The target was acyl carrier protein from Candidatus Mesenet: MAELDAMNESIESRVKEIISNQFKKDINQLSASSTFNDLGADSLDTVEVIMAVEDAFGISISDDDAQKMQNLGDIVKYIEHKSN

The starting antibody Fv, numbered sequentially along VH and along VL, was: VH: DVQLQESGPSLVKPSQTLSLTCSVTGDSSKIKYLSWIRKFPGNRLEYMGFVSRKGYTYYNPSLKSRISITRDTSKNQYYLDLNSVTTEDTATYYCANLSLLYWGQGTLVTVSA VL: DIVLTQSPATLSVTPGNSVSLSCRASQSINNDLHWYQQKSHESPRLLIKYASELLSGIPSRFSGSGSGTDFTLSINSVETEDFGMYFCQQSRILPLTFGGGTKLEIK

The predicted pose of the binder on its target:
Amino acid sequence: MAELDAMNESIESRVKEIISNQFKKDINQLSASSTFNDLGADSLDTVEVIMAVEDAFGISISDDDAQKMQNLGDIVKYIEHKSN
Amino acid sequence: DVQLQESGPSLVKPSQTLSLTCSVTGDSSKIKYLSWIRKFPGNRLEYMGFVSRKGYTYYNPSLKSRISITRDTSKNQYYLDLNSVTTEDTATYYCANLSLLYWGQGTLVTVSA
Amino acid sequence: DIVLTQSPATLSVTPGNSVSLSCRASQSINNDLHWYQQKSHESPRLLIKYASELLSGIPSRFSGSGSGTDFTLSINSVETEDFGMYFCQQSRILPLTFGGGTKLEIK
């Protein structure tokens, strides 16, 4: 059961967990179209989410790439691209 | 229980580089980003920029051609370099975390011939 | 950059009286406005984050209100340790910017 639960986690689910923890939102209320602005994020919240994503996935996100990320789906696509 | 402390010269001559160090002691895990802020005579505060523990930087566009913020994570030290200073760079310089909750004590740097 | 305008520049008050300090932003910053106290020879101290959230350890006589462009820091029954400088700071957009400050001094 524990291994199956870990296998069911997706990049999207892990990103939703990061955003849920940062903004204290129910993970079920988040979707790929959820934007930082809709979440009430200020500039510092955005910086912290990007760092949490870098830590969780062991990747490095440039300032230029971070500036292009407007919603949860953008983050997920970036991680999928880096994982190839 | 994290402490931040600025150090460096108190007097710098015009056209030189102002170089400061921020030392982090105590629970350094609370500092994932290190910001620099300065307070001019007359109580005007200016946010200068930050560096993350992984080396990502943000610089205030007003300073971008002159500023460098770096770090040495093995020493828990962060550094500010400001090039080509003038008397207008005279200020008290602070280091702080990203949200500006934890601050150093500040260090006055005077730029004078 | 977002300009924060604080008024008044100086506020003289007798201890025991209440005061309000104003901070106005050049554009809407939602609730992304924070208040600091700075006494002589000390570092800034965060009092209130996100317009109205009082930090732990800050006396309940401090409160904040407002949203958008108009924000207020209120101090009910000013005490002698409250004298000093007060700054607002916005985090909506980088670079972070500060107001010019209000000096609270004894009347």

All structures and outcomes below were computed, and none was confirmed by experiment.

## Round 1: VH K32M + VH T57H

VH Lys32 grazed target Met51, and VH Thr57 grazed target Asp63. With methionine and histidine in their places, predicted binding was essentially unchanged, and the starting design remained the parent sequence. VH Met32 brushed target Met51 and Asp55, while VH His57 brushed Asp63. Both side chains probably lay too near the rim to contribute much.

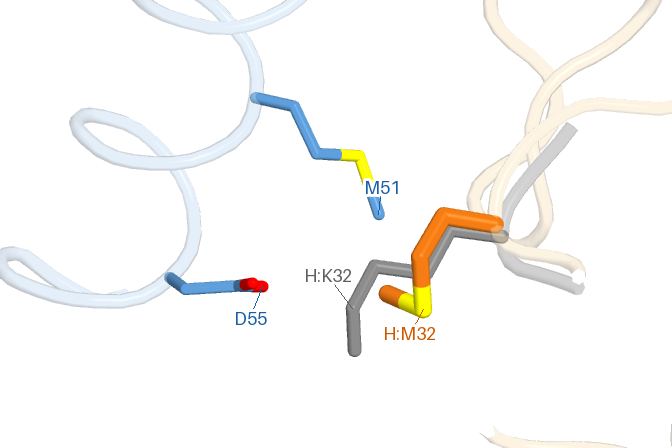
VH K32M beside target Met51 and Asp55, with the old side chain gray, the new one orange and target residues blue. Throughout, dashed lines are the polar contacts of just the one model drawn; a bond that most other predictions lack is treated as absent in the text.

## Round 2: VH L98Y + VL Y50R

VH Leu98 in CDR-H3 rested against target Leu44, Val47 and Glu48, and VL Tyr50 hydrogen-bonded to target Asp42. The variant ranked far worse and was dropped. It could not be placed reliably on the target, so its contacts were unknown. Crowding by the larger VH tyrosine was one possible cause, and loss of the VL ring another.

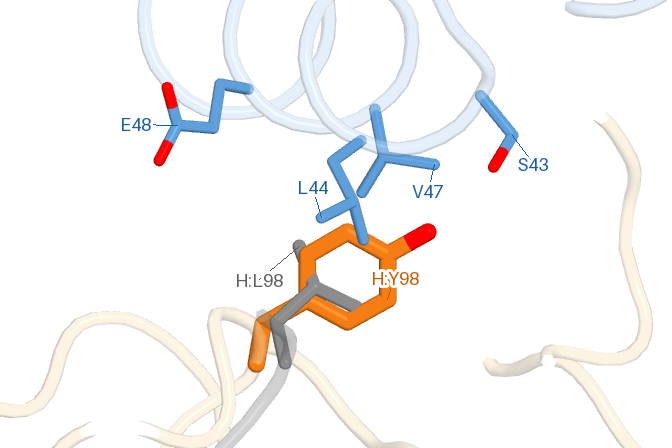
VH L98Y with target Ser43, Leu44, Val47 and Glu48.

## Round 3: VH K32Y + VH K54Y

Tyrosines replaced VH Lys32, at the edge of target Met51, and VH Lys54, which formed a salt bridge with target Asp55. Predicted binding was greatly reduced, and the parent sequence stood. No dependable binding pose emerged. Removing two positive charges may have weakened attraction to this acidic surface.

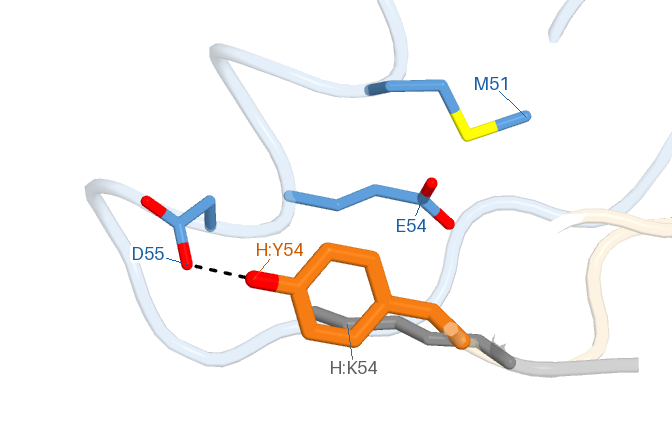
VH K54Y with target Met51, Glu54 and Asp55.

## Round 4: VH K32R + VL D32E

Both changes preserved charge. VH Lys32 scarcely reached target Met51, while VL Asp32 lay against the similarly charged target Asp42. The variant was expected to be a much weaker binder and was discarded. Its pose was too uncertain to explain why, although a longer glutamate might have increased repulsion from Asp42.

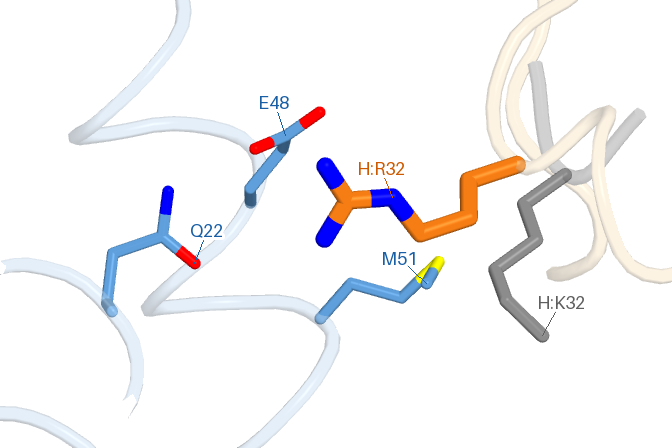
VH K32R, laid onto the pose of the parent sequence, with target Gln22, Glu48 and Met51.

## Round 5: VH Y33I + VL L94M

VH Tyr33 in CDR-H1 covered target Val47 and Met51 and hydrogen-bonded to the Val47 backbone. VL Leu94 leaned on target Ser43. Predicted binding was improved, and the variant became the parent sequence.

VH Ile33 retained only the Met51 contact, and VL Met94 lightly touched target Ser43 and Leu44. Elsewhere, VH Tyr56 reached target Ala66, while VH Lys54 lost its salt bridge. A compact hydrophobic residue against Met51 may have let the loops settle differently, but the contacts did not clearly explain the gain, and neither change was tested alone.

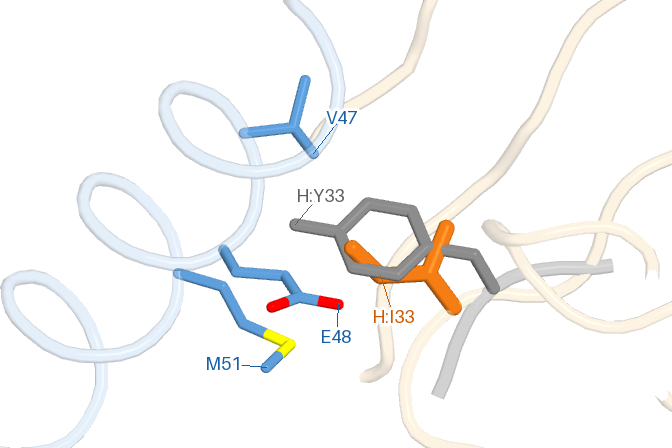
VH Y33I with target Val47, Glu48 and Met51.

## Round 6: VH S52K + VH K54R

In CDR-H2, VH Ser52 contacted target Met51, and VH Lys54 now lay against target Glu54. The variant was predicted to bind more tightly, and both changes were carried forward.

VH Lys52 formed a salt bridge with Glu54 and a hydrogen bond to the target Ile61 backbone. VH Arg54 stretched along target Glu54, Gly58 and Ile59, bonding to the Ile59 backbone. VH Tyr56 shifted from target Asp63 and Ala66 to Ser60 and Ile61. Long, positive side chains probably suited this site because they could reach both a carboxylate and exposed backbone carbonyls.

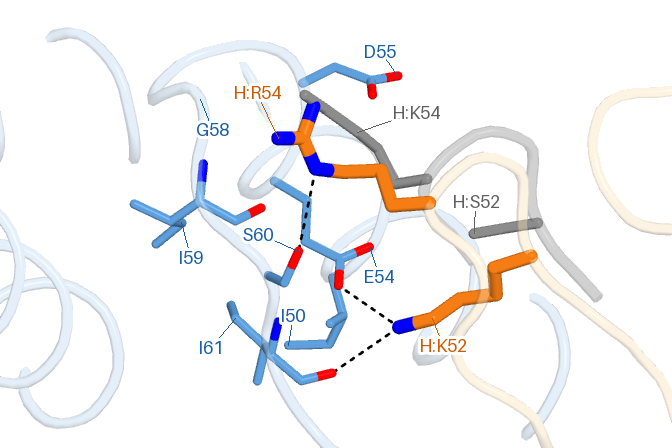
VH S52K + VH K54R with target Glu54, Gly58, Ile59 and Ile61.

## Round 7: VH K32G + VL R92Q

VH Lys32 now rested on target Met51. VL Arg92 in CDR-L3 hydrogen-bonded to target Asn37 and the Ala41 backbone, and its main chain bonded to that of Ser43. The variant ranked about the same and was not kept.

VL Gln92 preserved only the main-chain bond, and VH Gly32 hardly reached Met51. New contacts may have compensated: VH Arg53 met target Met51, VH Arg54 bonded to the target Gly58 backbone, and VH Leu98 met target Glu48.

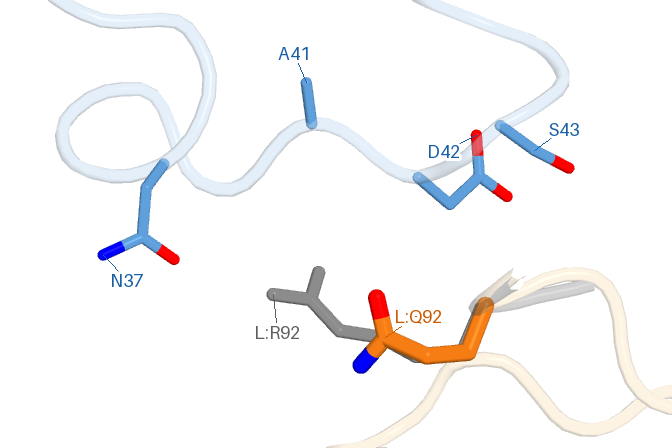
VL R92Q with target Asn37, Ala41, Asp42 and Ser43.

## Round 8: VL R92N + VL M94H

VL Arg92 held its bonds to target Asn37, Ala41 and Ser43, while VL Met94 skimmed Ser43 and Leu44. Replacing both was expected to hurt badly, so the parent sequence stayed. VL Asn92 only grazed target Asp42 and Ser43, and VL His94 pressed on Ser43. Unlike glutamine, asparagine lost even the main-chain bond, suggesting that one or both changes had displaced the loop.

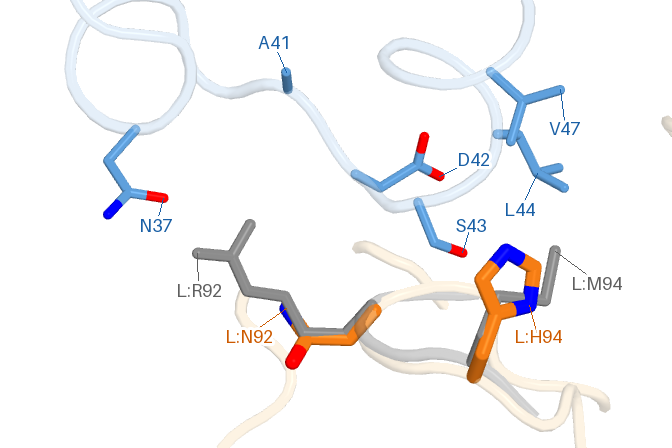
VL R92N + VL M94H with target Asn37, Ala41, Asp42, Ser43 and Leu44.

## Round 9: VL D32N + VL Y50L

VL Asp32 and VL Tyr50 both touched target Asp42, the tyrosine also supplying a hydrogen bond. The variant was predicted to bind more weakly and was set aside. VL Asn32 stayed against Asp42, but VL Leu50 made no consistent contact. Any relief of charge repulsion may have been outweighed by losing the aromatic ring.

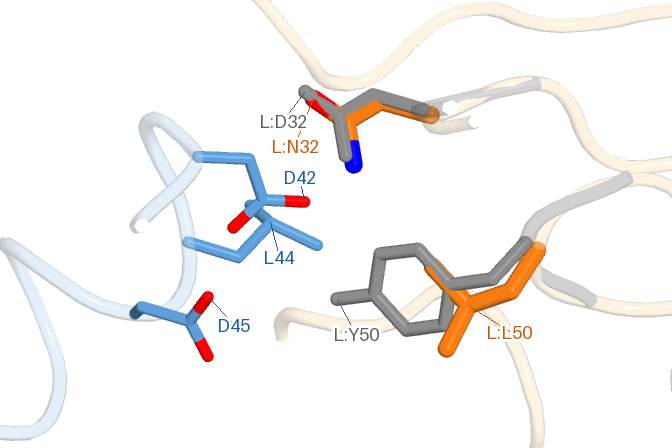
VL D32N + VL Y50L with target Asp42, Leu44 and Asp45.

## Round 10: VH Y56L + VL S91N

VH Tyr56 lay across target Ser60, Ile61 and Ser62. VL Ser91 hydrogen-bonded to target Asp42, bonded through its backbone to Ser43, and touched Leu44. Predicted binding was reduced, and neither change was retained.

VH Leu56 no longer reached Ser62. VL Asn91 kept the serine's bonds, but neighboring VL Arg92 lost its main-chain bond to Ser43, and VH Arg54 lost its packing against target Gly58. Extra bulk at VL position 91 may have disturbed the loop, though the VH change could also have contributed.

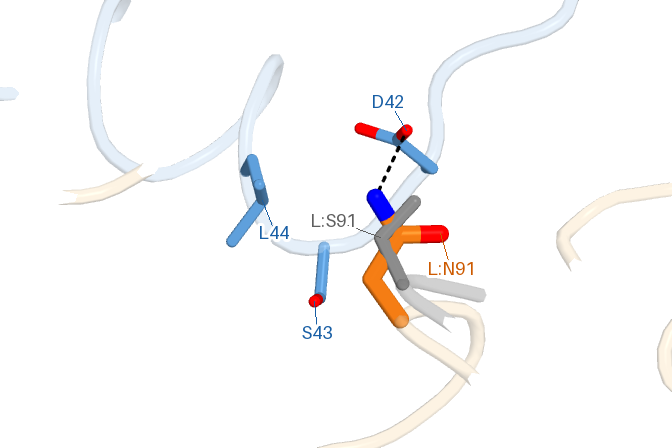
VL S91N with target Asp42, Ser43 and Leu44.

## Round 11: VH I33T + VL L96Y

VH Ile33 sat against target Met51, and VL Leu96 against target Leu44. The variant ranked far below the parent sequence and was dropped. No trustworthy pose was obtained. Threonine offered less nonpolar surface and tyrosine needed more room, so either could have spoiled a hydrophobic contact.

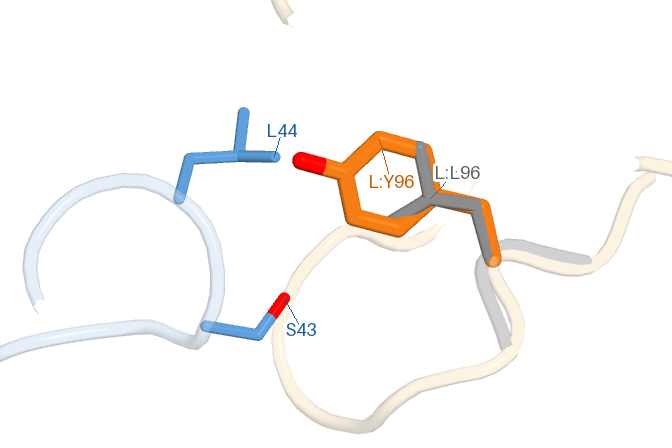
VL L96Y, laid onto the pose of the parent sequence, with target Ser43 and Leu44.

## Round 12: VH K32G + VH Y56S

Smaller residues replaced VH Lys32, on target Met51, and VH Tyr56, on target Ser60 through Ser62. The variant was expected to be a stronger binder and became the parent sequence.

VH Ser56 hydrogen-bonded to target Glu54, while VH Gly32 only brushed Met51. VH Lys52 gained packing against Met51 and Glu54, and VH Arg53 against Met51, although VH Arg54 lost its packing against target Ile59. Trimming probably let CDR-H2 sit closer to the target helix. Glycine had brought no net gain in round 7, which pointed toward the serine without isolating it.

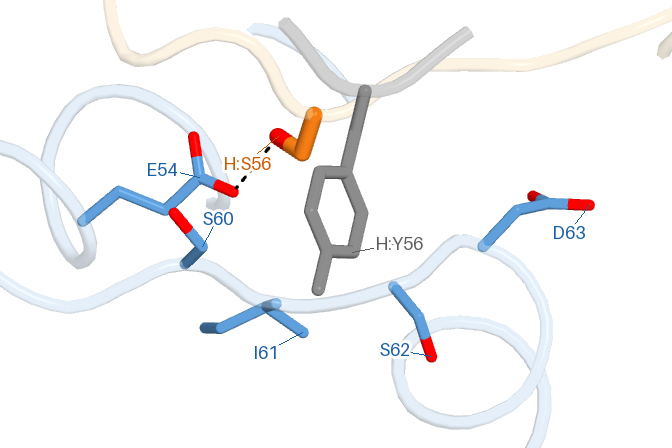
VH Y56S with target Glu54 and Ser60 through Asp63.

## Round 13: VL L55M + VL R92Q

VL Leu55 had no lasting target contact, whereas VL Arg92 bonded to target Asn37, Ala41 and Ser43. Predicted binding was about the same, and the parent sequence was kept. VL Met55 also found no partner, and VL Gln92 again retained only the main-chain bond to Ser43. The arginine's side-chain bonds therefore appeared dispensable.

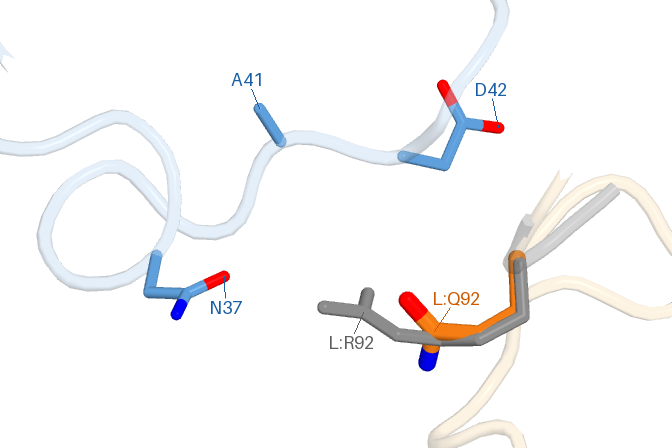
VL R92Q with target Asn37, Ala41 and Asp42.

## Round 14: VH K52W + VL M94W

VH Lys52 touched target Met51, paired with Glu54 and bonded to the Ile61 backbone. VL Met94 skimmed target Ser43, Leu44 and Val47. With two tryptophans, the variant was predicted to bind far more weakly and was rejected.

VL Trp94 packed against all three of its neighbors, and VH Trp52 against Met51 and Glu54, but the lysine's salt bridge and hydrogen bond disappeared. VH Arg53 and VH Arg54 also lost contacts. Added packing apparently could not replace this polar network.

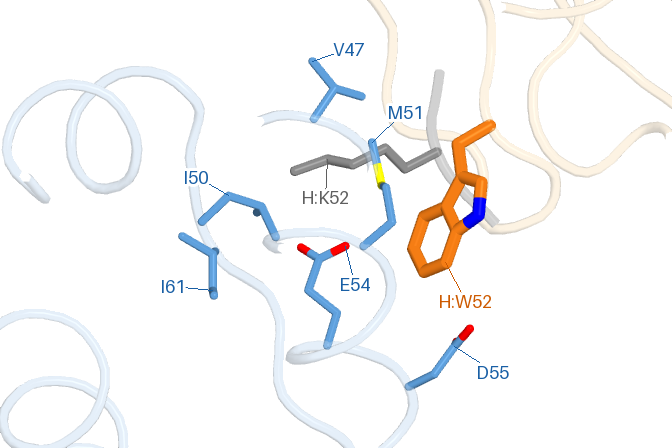
VH K52W with target Met51, Glu54, Asp55 and Ile61.

## Round 15: VH K52H + VH R53Q

VH Lys52 and VH Arg53 formed salt bridges with target Glu54 and Asp55, respectively, and both touched Met51. Predicted binding was sharply reduced, leaving the parent sequence in place. VH His52 contacted only Met51, and VH Gln53 made just a hydrogen bond to Asp55. Losing both charge pairs was the likely cause.

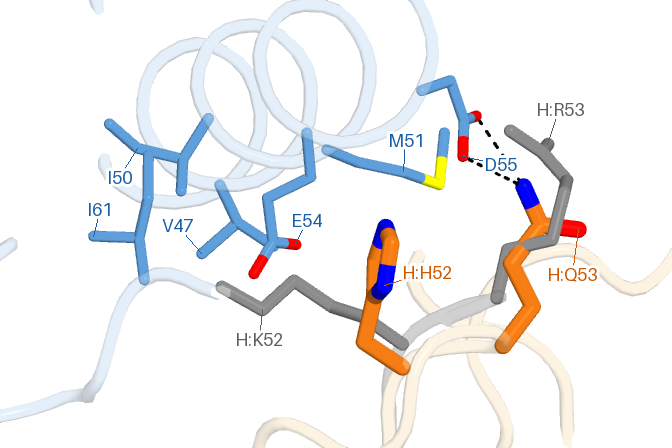
VH K52H + VH R53Q with target Met51, Glu54, Asp55 and Ile61.

## Round 16: VH Y58R + VL L96Q

VH Tyr58 rested on target Asp63, and VL Leu96 on target Leu44. The variant ranked much worse and was discarded. VH Arg58 gained a salt bridge with Asp63, and VL Gln96 still touched Leu44, but VH Ser56 lost its bond to target Glu54. That loss, or a polar amide against hydrophobic Leu44, may have cost more than the new charge pair returned.

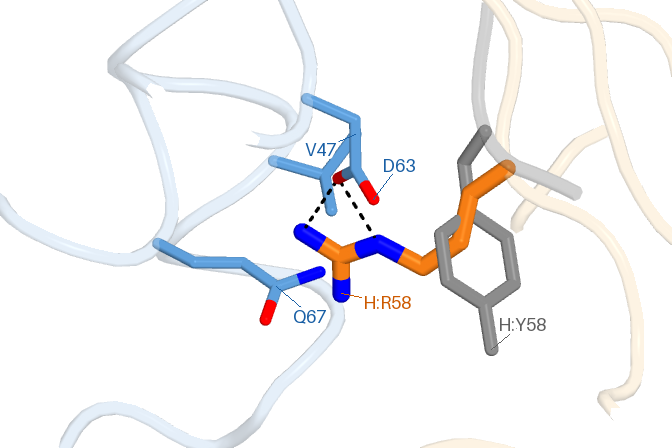
VH Y58R with target Val47, Asp63 and Gln67.

## Round 17: VL Y50H + VL R92L

VL Tyr50 touched and hydrogen-bonded to target Asp42, and VL Arg92 bonded to target Asn37, Ala41 and Ser43. The changes were expected to make little difference and were not adopted. VL His50 only grazed Asp42, while VL Leu92 kept the main-chain bond to Ser43. The tyrosine's hydrogen bond thus seemed inessential, at least with another ring in its place.

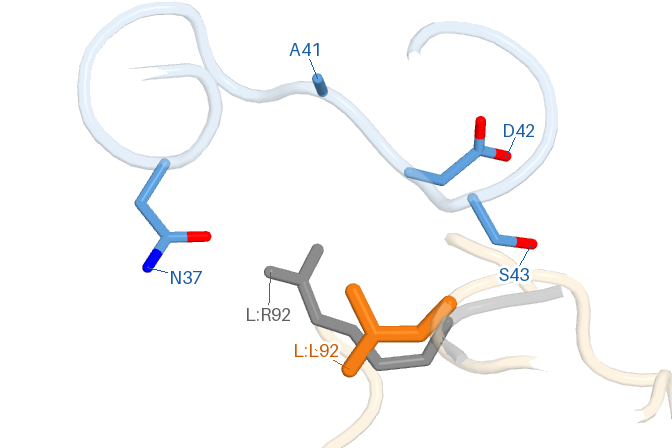
VL R92L with target Asn37, Ala41, Asp42 and Ser43.

## Round 18: VL S91K + VL I93T

VL Ser91 engaged target Asp42, Ser43 and Leu44, while VL Ile93 brushed Ser43. The variant was expected to be a weaker binder and was not kept. VL Lys91 preserved the backbone bonds and formed a salt bridge with Asp42, and VL Thr93 remained peripheral. However, VL Tyr50 lost all contact with Asp42. As in round 10, a larger residue at VL position 91 may have crowded its neighbors.

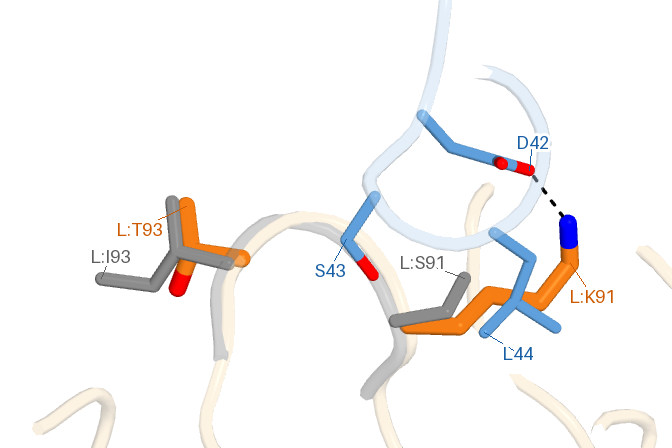
VL S91K + VL I93T with target Asp42, Ser43 and Leu44.

## The resulting design

The best design came from round 12, carried VH Y33I + VL L94M + VH S52K + VH K54R + VH K32G + VH Y56S, and ranked far better than the start, with a confidently predicted interface. Its sequence was: VH: DVQLQESGPSLVKPSQTLSLTCSVTGDSSKIGILSWIRKFPGNRLEYMGFVKRRGSTYYNPSLKSRISITRDTSKNQYYLDLNSVTTEDTATYYCANLSLLYWGQGTLVTVSA VL: DIVLTQSPATLSVTPGNSVSLSCRASQSINNDLHWYQQKSHESPRLLIKYASELLSGIPSRFSGSGSGTDFTLSINSVETEDFGMYFCQQSRIMPLTFGGGTKLEIK

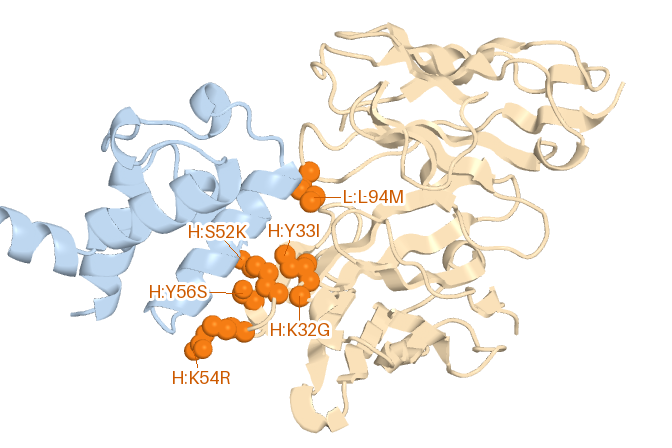
The final complex, with the target pale blue, the binder pale orange and side chains that differ from the start as orange spheres.

Against this target, the predictions favored a positively charged CDR-H2. VH Lys52 and VH Arg53 paired with target Glu54 and Asp55, VH Arg54 bonded to the target backbone at Gly58 and Ile59, and a small VH Ser56 added a bond to Glu54. The target's hydrophobic Leu44, Val47 and Met51 were matched by nonpolar side chains at VH Ile33, VH Phe50, VH Leu98 and VL Leu96. Around target Asp42 and Ser43, the predictions favored a small VL Ser91, a ring at VL position 50 and intact backbone bonds from VL positions 91 and 92, with arginine, glutamine or leucine tolerated at the latter.

Because changes came in pairs, these assignments remained inferences. The predictions argued against removing the CDR-H2 charges, enlarging VL position 91, and placing bulky or polar residues against target Leu44. They also disfavored new salt bridges that came at the expense of neighboring contacts.